Target, a PadR family transcriptional regulator from Photobacterium: MIIKSELQRTILLFLTEKDMTGYEMMKSLMSSRVWSSRHQQIYRELNALKAAGHVHFNLVAQEGKPDKKVYSLSDIGRCAVSMFSKQTDVKEIAYHSESTVMLKAGNPRYFLALKDKLTVDIEALELELPKIEDEIEYAIAYRQLSLMKAEYQYADAALVTIESINYQQQQQLSEVA

Starting minibinder: DDDDDFDLDGMSEDERFAYVAKKFAKKKGYDENIPELLKNGPKLLESGELSEDEINTLENAMDEFMEYLDENGLEFDF

Computed backbone of the complex, before any changes:
Amino acid sequence: MIIKSELQRTILLFLTEKDMTGYEMMKSLMSSRVWSSRHQQIYRELNALKAAGHVHFNLVAQEGKPDKKVYSLSDIGRCAVSMFSKQTDVKEIAYHSESTVMLKAGNPRYFLALKDKLTVDIEALELELPKIEDEIEYAIAYRQLSLMKAEYQYADAALVTIESINYQQQQQLSEVA
Amino acid sequence: DDDDDFDLDGMSEDERFAYVAKKFAKKKGYDENIPELLKNGPKLLESGELSEDEINTLENAMDEFMEYLDENGLEFDF
């Protein structure tokens, strides 16, 4: 059975490492750069995976508290992970974003704000990066850093483009006079 | 004891969350700080601002709260 949702595939991958409650899954996803989702969506996808037979839970007794639901992979779920872990179908990469719309709009203040945000985010990630011990999480964080630096360079180029257009318009008005 | 209806008319998103989380806390026997803990607890955990008792409470309450929301057809972005 093919797992189409990136969030569902991510949940299954975390369950290969250990069995988890819903809260532990939510916390793991919040602390990882693999995928992100709203809190309720994570719980909904756990329930969907259970309904489809890819995970199950056991009730674990707690002293003076309701039993915990601890999720684990089923045999079907382990098979699904094996299948998608061998996938080589590379999807087309989307390159449009809010910033390409703002360049079309000729909005220089957007790119100034973008550079300010990226300066903060790049500095923060550069401080965090050497502290990441897991090799896969490090590689994902490094990818994010690379993308942010490329976006910063793009913001500079976008500002140059907008200024060039404004200068041409100013020259046009002068020539009409 | 029966919370079959939620009268959410005229409430902001924050008011709706607080109202629903308060009903949840009362039904499950949680203390009055639970709505704030559910809303901001994961952020406060990341910053190290939660006590061990609050961490344990959050772990148990969040799973129950998510079931409560699902059972009642409620959705919040928190």

The site is a largely helical surface of the target, where Tyr23, Met26, Met30 and Tyr43 offer room for nonpolar packing, alongside polar His39 and Gln40 and several lysines and arginines. The binder meets it with its second and third helices and a C-terminal loop. All structures and effects on binding are computed, and none has been tested experimentally.

Each candidate is compared with the template, the best design so far, which is initially the starting sequence.

## Candidate 1: P42V/E46I

The predicted effect of P42V/E46I is negative. In the binder's second helix, Pro42 rests against target Met30 and His39, whereas valine keeps Met30 and trades His39 for Tyr23. Neither glutamate nor isoleucine at binder position 46 holds a steady contact. Binder Asp63 also loses its hydrogen bond to the backbone of target Tyr23, which may contribute to the decline.

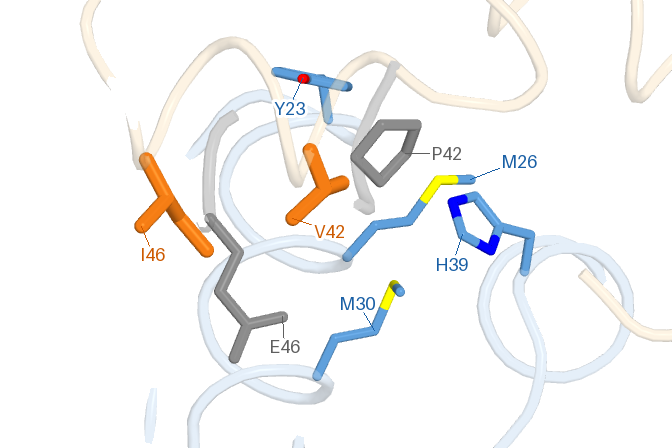
P42V/E46I near target Tyr23, Met26, Met30 and His39, with old side chains in gray, new ones in orange and target residues in blue. Here and below, any dashes link polar atoms that lie close in one sampled model; the text follows the consensus of the predictions, so the two can differ.

## Candidate 2: L58H/E75P

L58H/E75P scores below the template. In the third helix, histidine preserves Leu58's packing against target Tyr23 and adds a hydrogen bond. In the binder's loop, however, Glu75 forms salt bridges with target Arg38 and Arg44, and proline makes no lasting contact. Losing this charge pairing could outweigh the new bond, although neither substitution is tested alone.

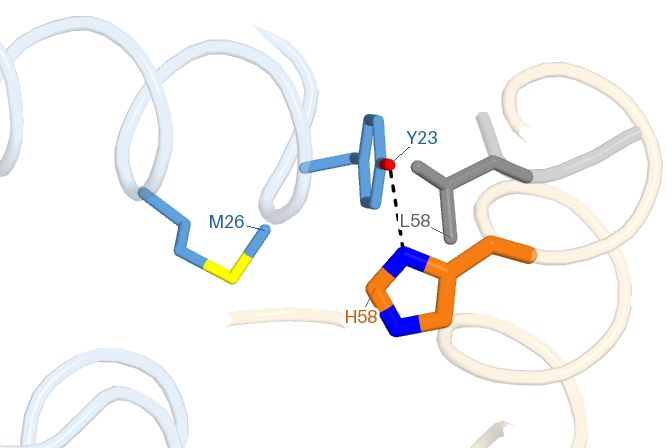
L58H beside target Tyr23 and Met26.

## Candidate 3: E67L/F78W

With E67L/F78W, predicted affinity is much lower. Leucine cannot reproduce the salt bridge from binder Glu67 to target Lys69. Tryptophan enlarges the binder's last residue, whose backbone hydrogen-bonds to target His39. The candidate has no reliable modeled placement, so its new contacts are unknown.

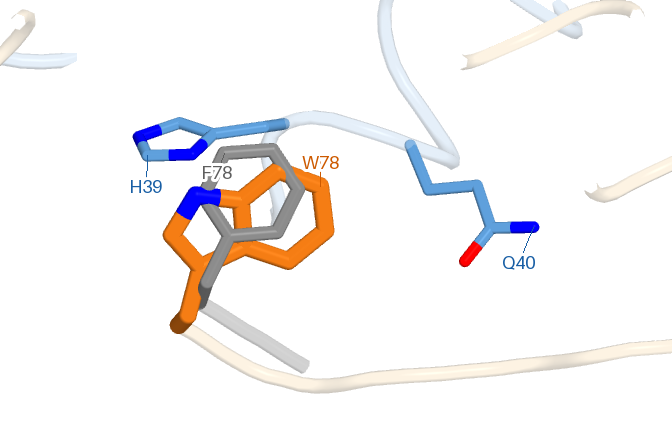
F78W beside target His39 and Gln40.

## Candidate 4: N60H/F78M

N60H/F78M is expected to be a much weaker binder. Binder Asn60, in the third helix, hydrogen-bonds to target Gln62, while histidine only grazes target Pro66 and Asp67. Binder Met78 still bonds to target His39 through its backbone and also packs against it. The bond from binder Asp63 to the target's Tyr23 backbone disappears again, but with other contacts gained, the size of the drop is hard to explain.

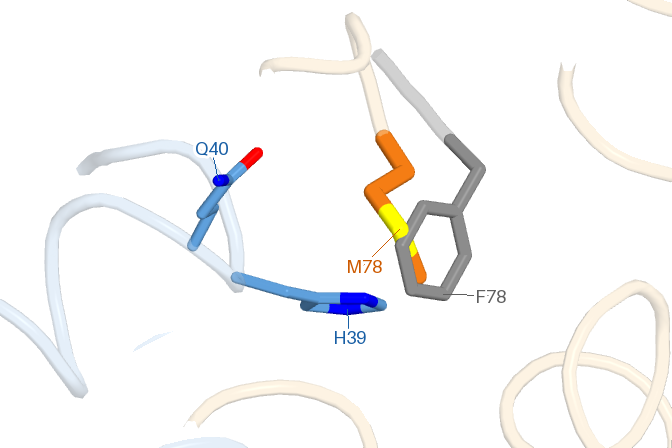
F78M next to target His39 and Gln40.

## Candidate 5: M62G/F76Y

Predicted affinity decreases sharply with M62G/F76Y, and the binder's position becomes uncertain. Binder Met62 lies against target Tyr23 and Met26. Glycine removes that nonpolar side chain and tends to destabilize helices, making it the likelier cause. Tyrosine merely adds a hydroxyl to binder Phe76, which bonds to target Gln40 through its backbone.

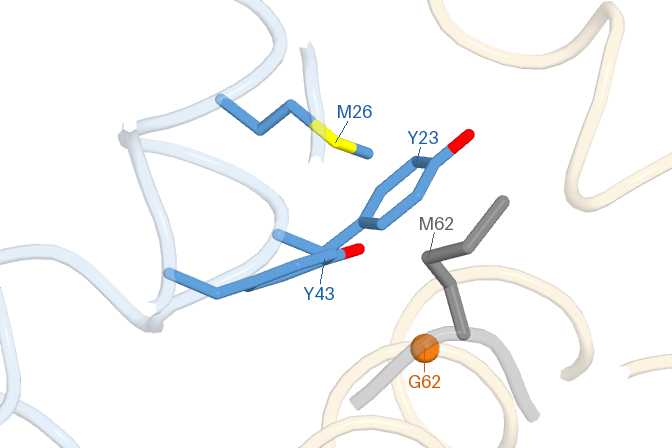
M62G facing target Tyr23, Met26 and Tyr43.

## Candidate 6: E64A/M66Q

E64A/M66Q scores far below the template, with no trustworthy arrangement of the complex. Binder Glu64 only brushes target Pro66, but Met66, on the same helix, nestles against target His39, Gln40 and Tyr43. Glutamine has a similar length, so its polar amide may be a poor replacement for methionine's nonpolar end.

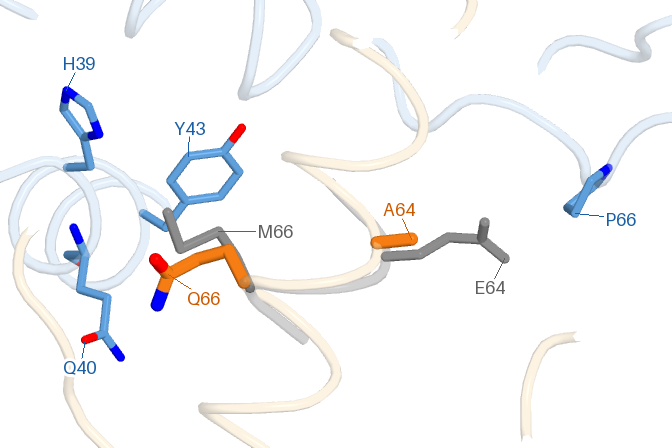
E64A/M66Q overlaid on the template's pose, with target His39, Gln40, Tyr43 and Pro66.

## Candidate 7: E46I/S47A

For E46I/S47A, predicted affinity increases. In the second helix, Ile46 packs against target Met30, a suitable nonpolar partner, where glutamate had no steady contact. Binder position 47 makes no stable contact as serine or alanine. Elsewhere, binder Asp77 gains a salt bridge to target Arg38, and binder Asn60 leaves target Gln62 for Lys65.

E46I makes no such contact when paired with P42V, so its value may depend on its neighbors, and alanine may help by favoring the helix. This candidate becomes the template, and both substitutions carry forward.

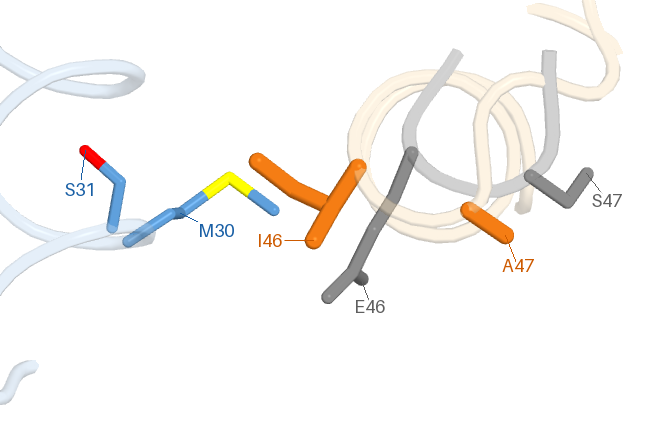
E46I/S47A near target Met30 and Ser31.

## Candidate 8: D63F/F78W

The predicted effect of D63F/F78W is strongly negative. From the third helix, Asp63 hydrogen-bonds to the target's Tyr23 backbone and to Tyr43, which a phenylalanine side chain cannot do. Tryptophan again adds bulk where binder Phe78 meets target His39 and Gln40. No dependable pose emerges, and since F78W also appears in candidate 3, either substitution could be responsible.

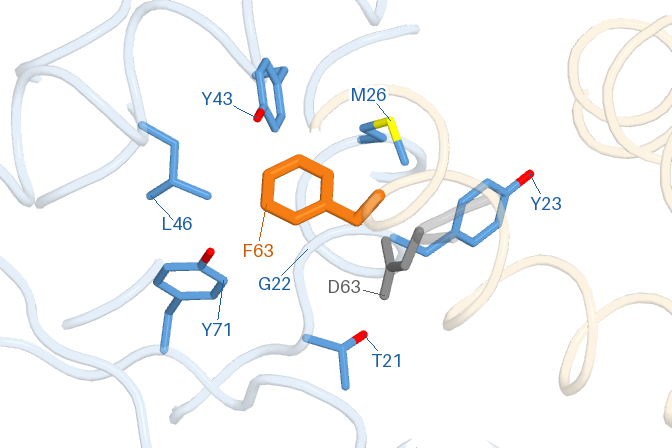
D63F among target residues including Gly22, Tyr23, Met26 and Tyr43.

## Candidate 9: L58F/M66D

L58F/M66D gives a far lower predicted affinity and an unresolved binding position. Phenylalanine puts a larger group where binder Leu58 meets target Tyr23. Aspartate replaces binder Met66 with a short, charged side chain, probably ill suited to packing against target His39, Gln40 and Tyr43.

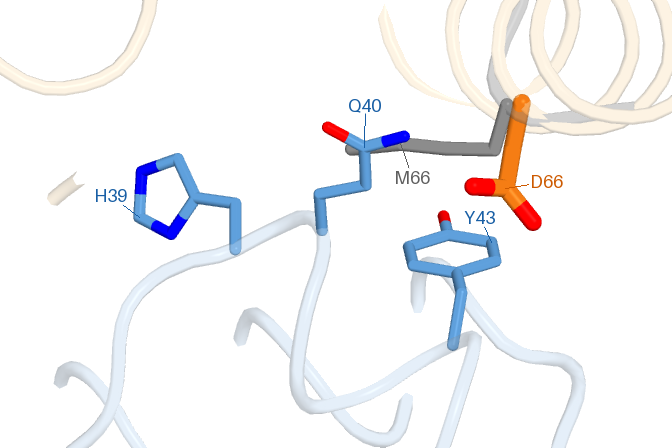
M66D superimposed on the template's pose, beside target His39, Gln40 and Tyr43.

## Candidate 10: K43V/D63N

K43V/D63N scores well below the template and cannot be placed reliably. Binder Lys43, in the second helix, has only a glancing contact with target Met30. Asparagine keeps the size of binder Asp63 but loses its charge and replaces an acceptor oxygen with a donor group, which may upset the bonds to target Tyr23 and Tyr43.

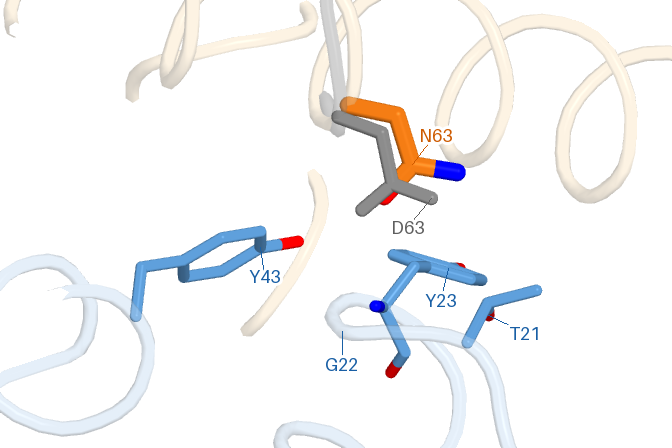
D63N laid onto the template's pose, near target Thr21, Gly22, Tyr23 and Tyr43.

## Candidate 11: D63N/E67D

Predicted affinity falls steeply with D63N/E67D, again leaving the pose uncertain. Aspartate retains the charge of binder Glu67 but has less reach toward target Lys69. Every replacement of binder Asp63 has accompanied a large decline, which suggests that its carboxylate matters, though each comes with a second substitution.

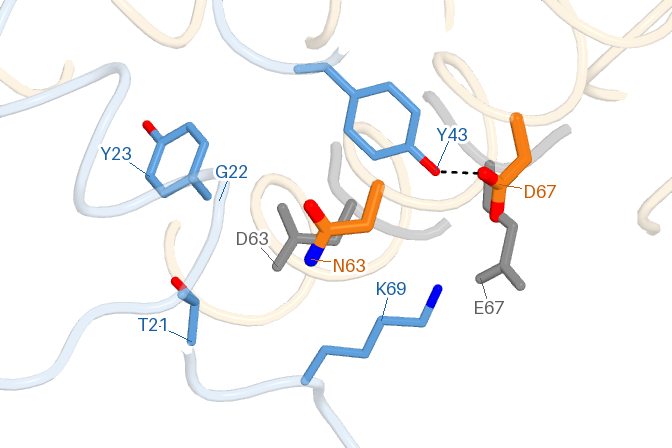
D63N/E67D with target Thr21, Gly22, Tyr23, Tyr43 and Lys69.

## Candidate 12: P42F/E67I

A much weaker binder is expected from P42F/E67I. Phenylalanine keeps the contacts of binder Pro42 with target Met26, Met30 and His39, and extends to Tyr23 and Lys27. Isoleucine gives up binder Glu67's salt bridge to target Lys69 and finds no steady partner. Broader packing does not guarantee improvement: the lost charge pair may dominate, or the ring may fit poorly.

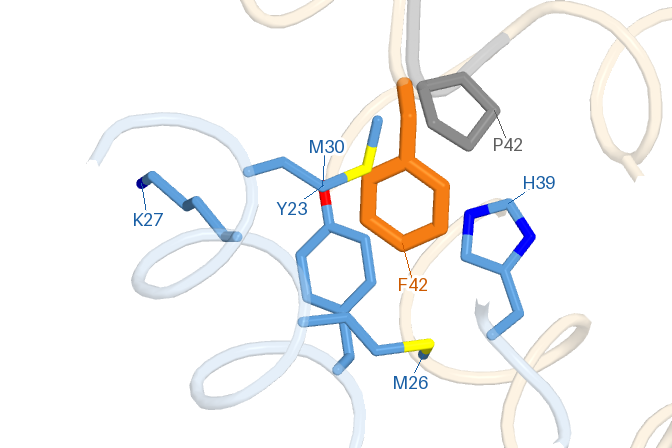
P42F among target Tyr23, Met26, Lys27, Met30 and His39.

## Candidate 13: E64I/M66T

E64I/M66T has a strongly negative predicted effect and yields no credible placement. In this template, binder Glu64 rests against target Pro66. Threonine is shorter and more polar than binder Met66, and may fail to fill the space by target His39, Gln40 and Tyr43. Both new residues also branch near the backbone, which helices tolerate less well.

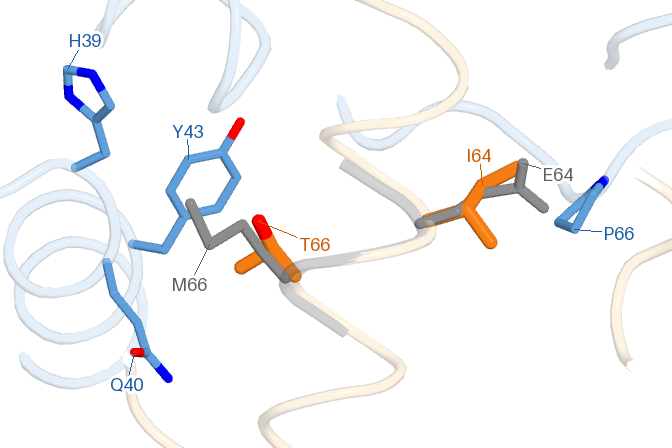
E64I/M66T overlaid on the template's pose, with target His39, Gln40, Tyr43 and Pro66.

## Candidate 14: P42Y/D70Y

With P42Y/D70Y, predicted affinity is far lower, and the modeled complex is unreliable. Binder Asp70, in the third helix, scarcely reaches target Asn47, whereas binder Pro42 sits against target Met26, Met30 and His39. Valine, phenylalanine and tyrosine at position 42 all accompany declines, hinting that proline's compact, rigid ring suits this spot.

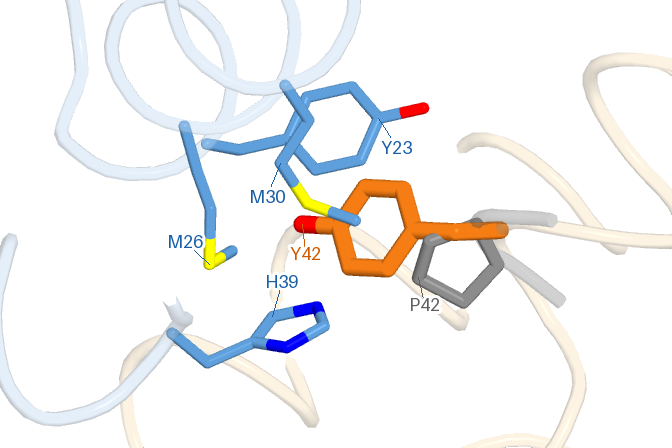
P42Y beside target Tyr23, Met26, Met30 and His39.

## Candidate 15: L45H/N60D

L45H/N60D scores above the template. In the second helix, histidine keeps Leu45's contact with target Lys27 and adds both packing and a hydrogen bond to target Tyr23. Where binder Asn60 simply lies against target Lys65, aspartate forms a salt bridge with it and hydrogen-bonds to target Gln62. Both substitutions supply complementary polar groups, so either or both may account for the gain, and both are kept.

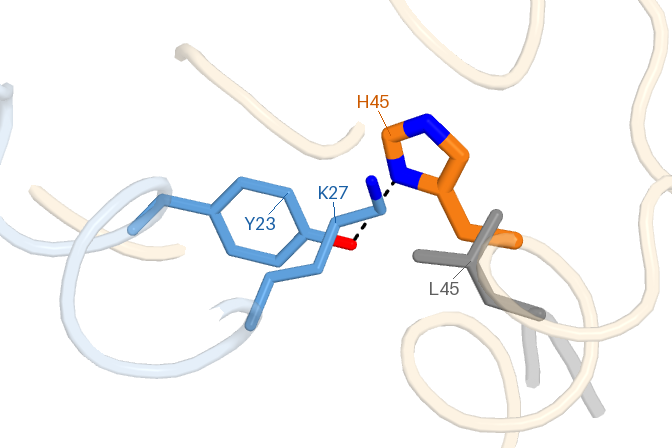
L45H next to target Tyr23 and Lys27.

## The resulting design

The best design is candidate 15, carrying L45H/E46I/S47A/N60D. Its predicted affinity is much higher than that of the starting binder, and its interface is modeled with confidence.

Final sequence: DDDDDFDLDGMSEDERFAYVAKKFAKKKGYDENIPELLKNGPKLHIAGELSEDEINTLEDAMDEFMEYLDENGLEFDF

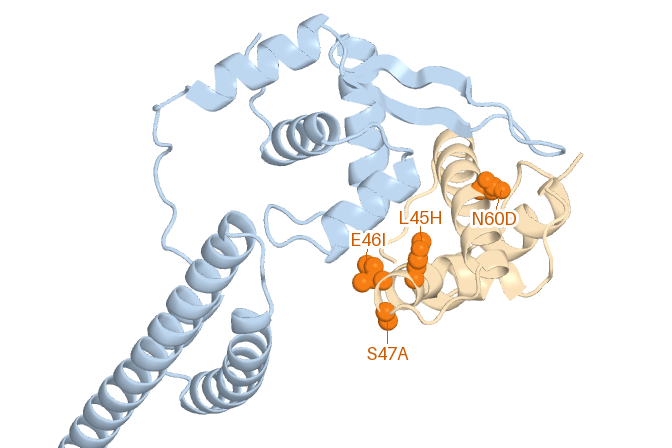
The final complex, with the target in pale blue, the binder in pale orange and side chains that differ from the start as orange spheres.

## What this target wants

Because the substitutions come in pairs, preferences at single positions are inferences. The predictions favor nonpolar packing from binder Pro42, Ile46, Leu58 and Met62 across target Tyr23, Met26 and Met30, with His45 adding a hydrogen bond to that tyrosine. Binder position 66 appears to need a long, nonpolar side chain such as methionine against target His39, Gln40 and Tyr43.

The favored polar contacts are largely acidic. Binder Asp63 bonds to the target's Tyr23 backbone and Tyr43, while binder Asp60, Glu67, Glu75 and Asp77 pair with target Lys65, Lys69, Arg44 and Arg38, respectively. The backbone of the binder's terminal loop completes the interface at target His39 and Gln40.

In the binder, the predictions argue against replacing Asp63, even with asparagine, shortening or neutralizing Glu67, and putting proline at 75. They also disfavor glycine at 62, polar residues at 66, and exchanging Pro42 or Phe78 for the alternatives tried.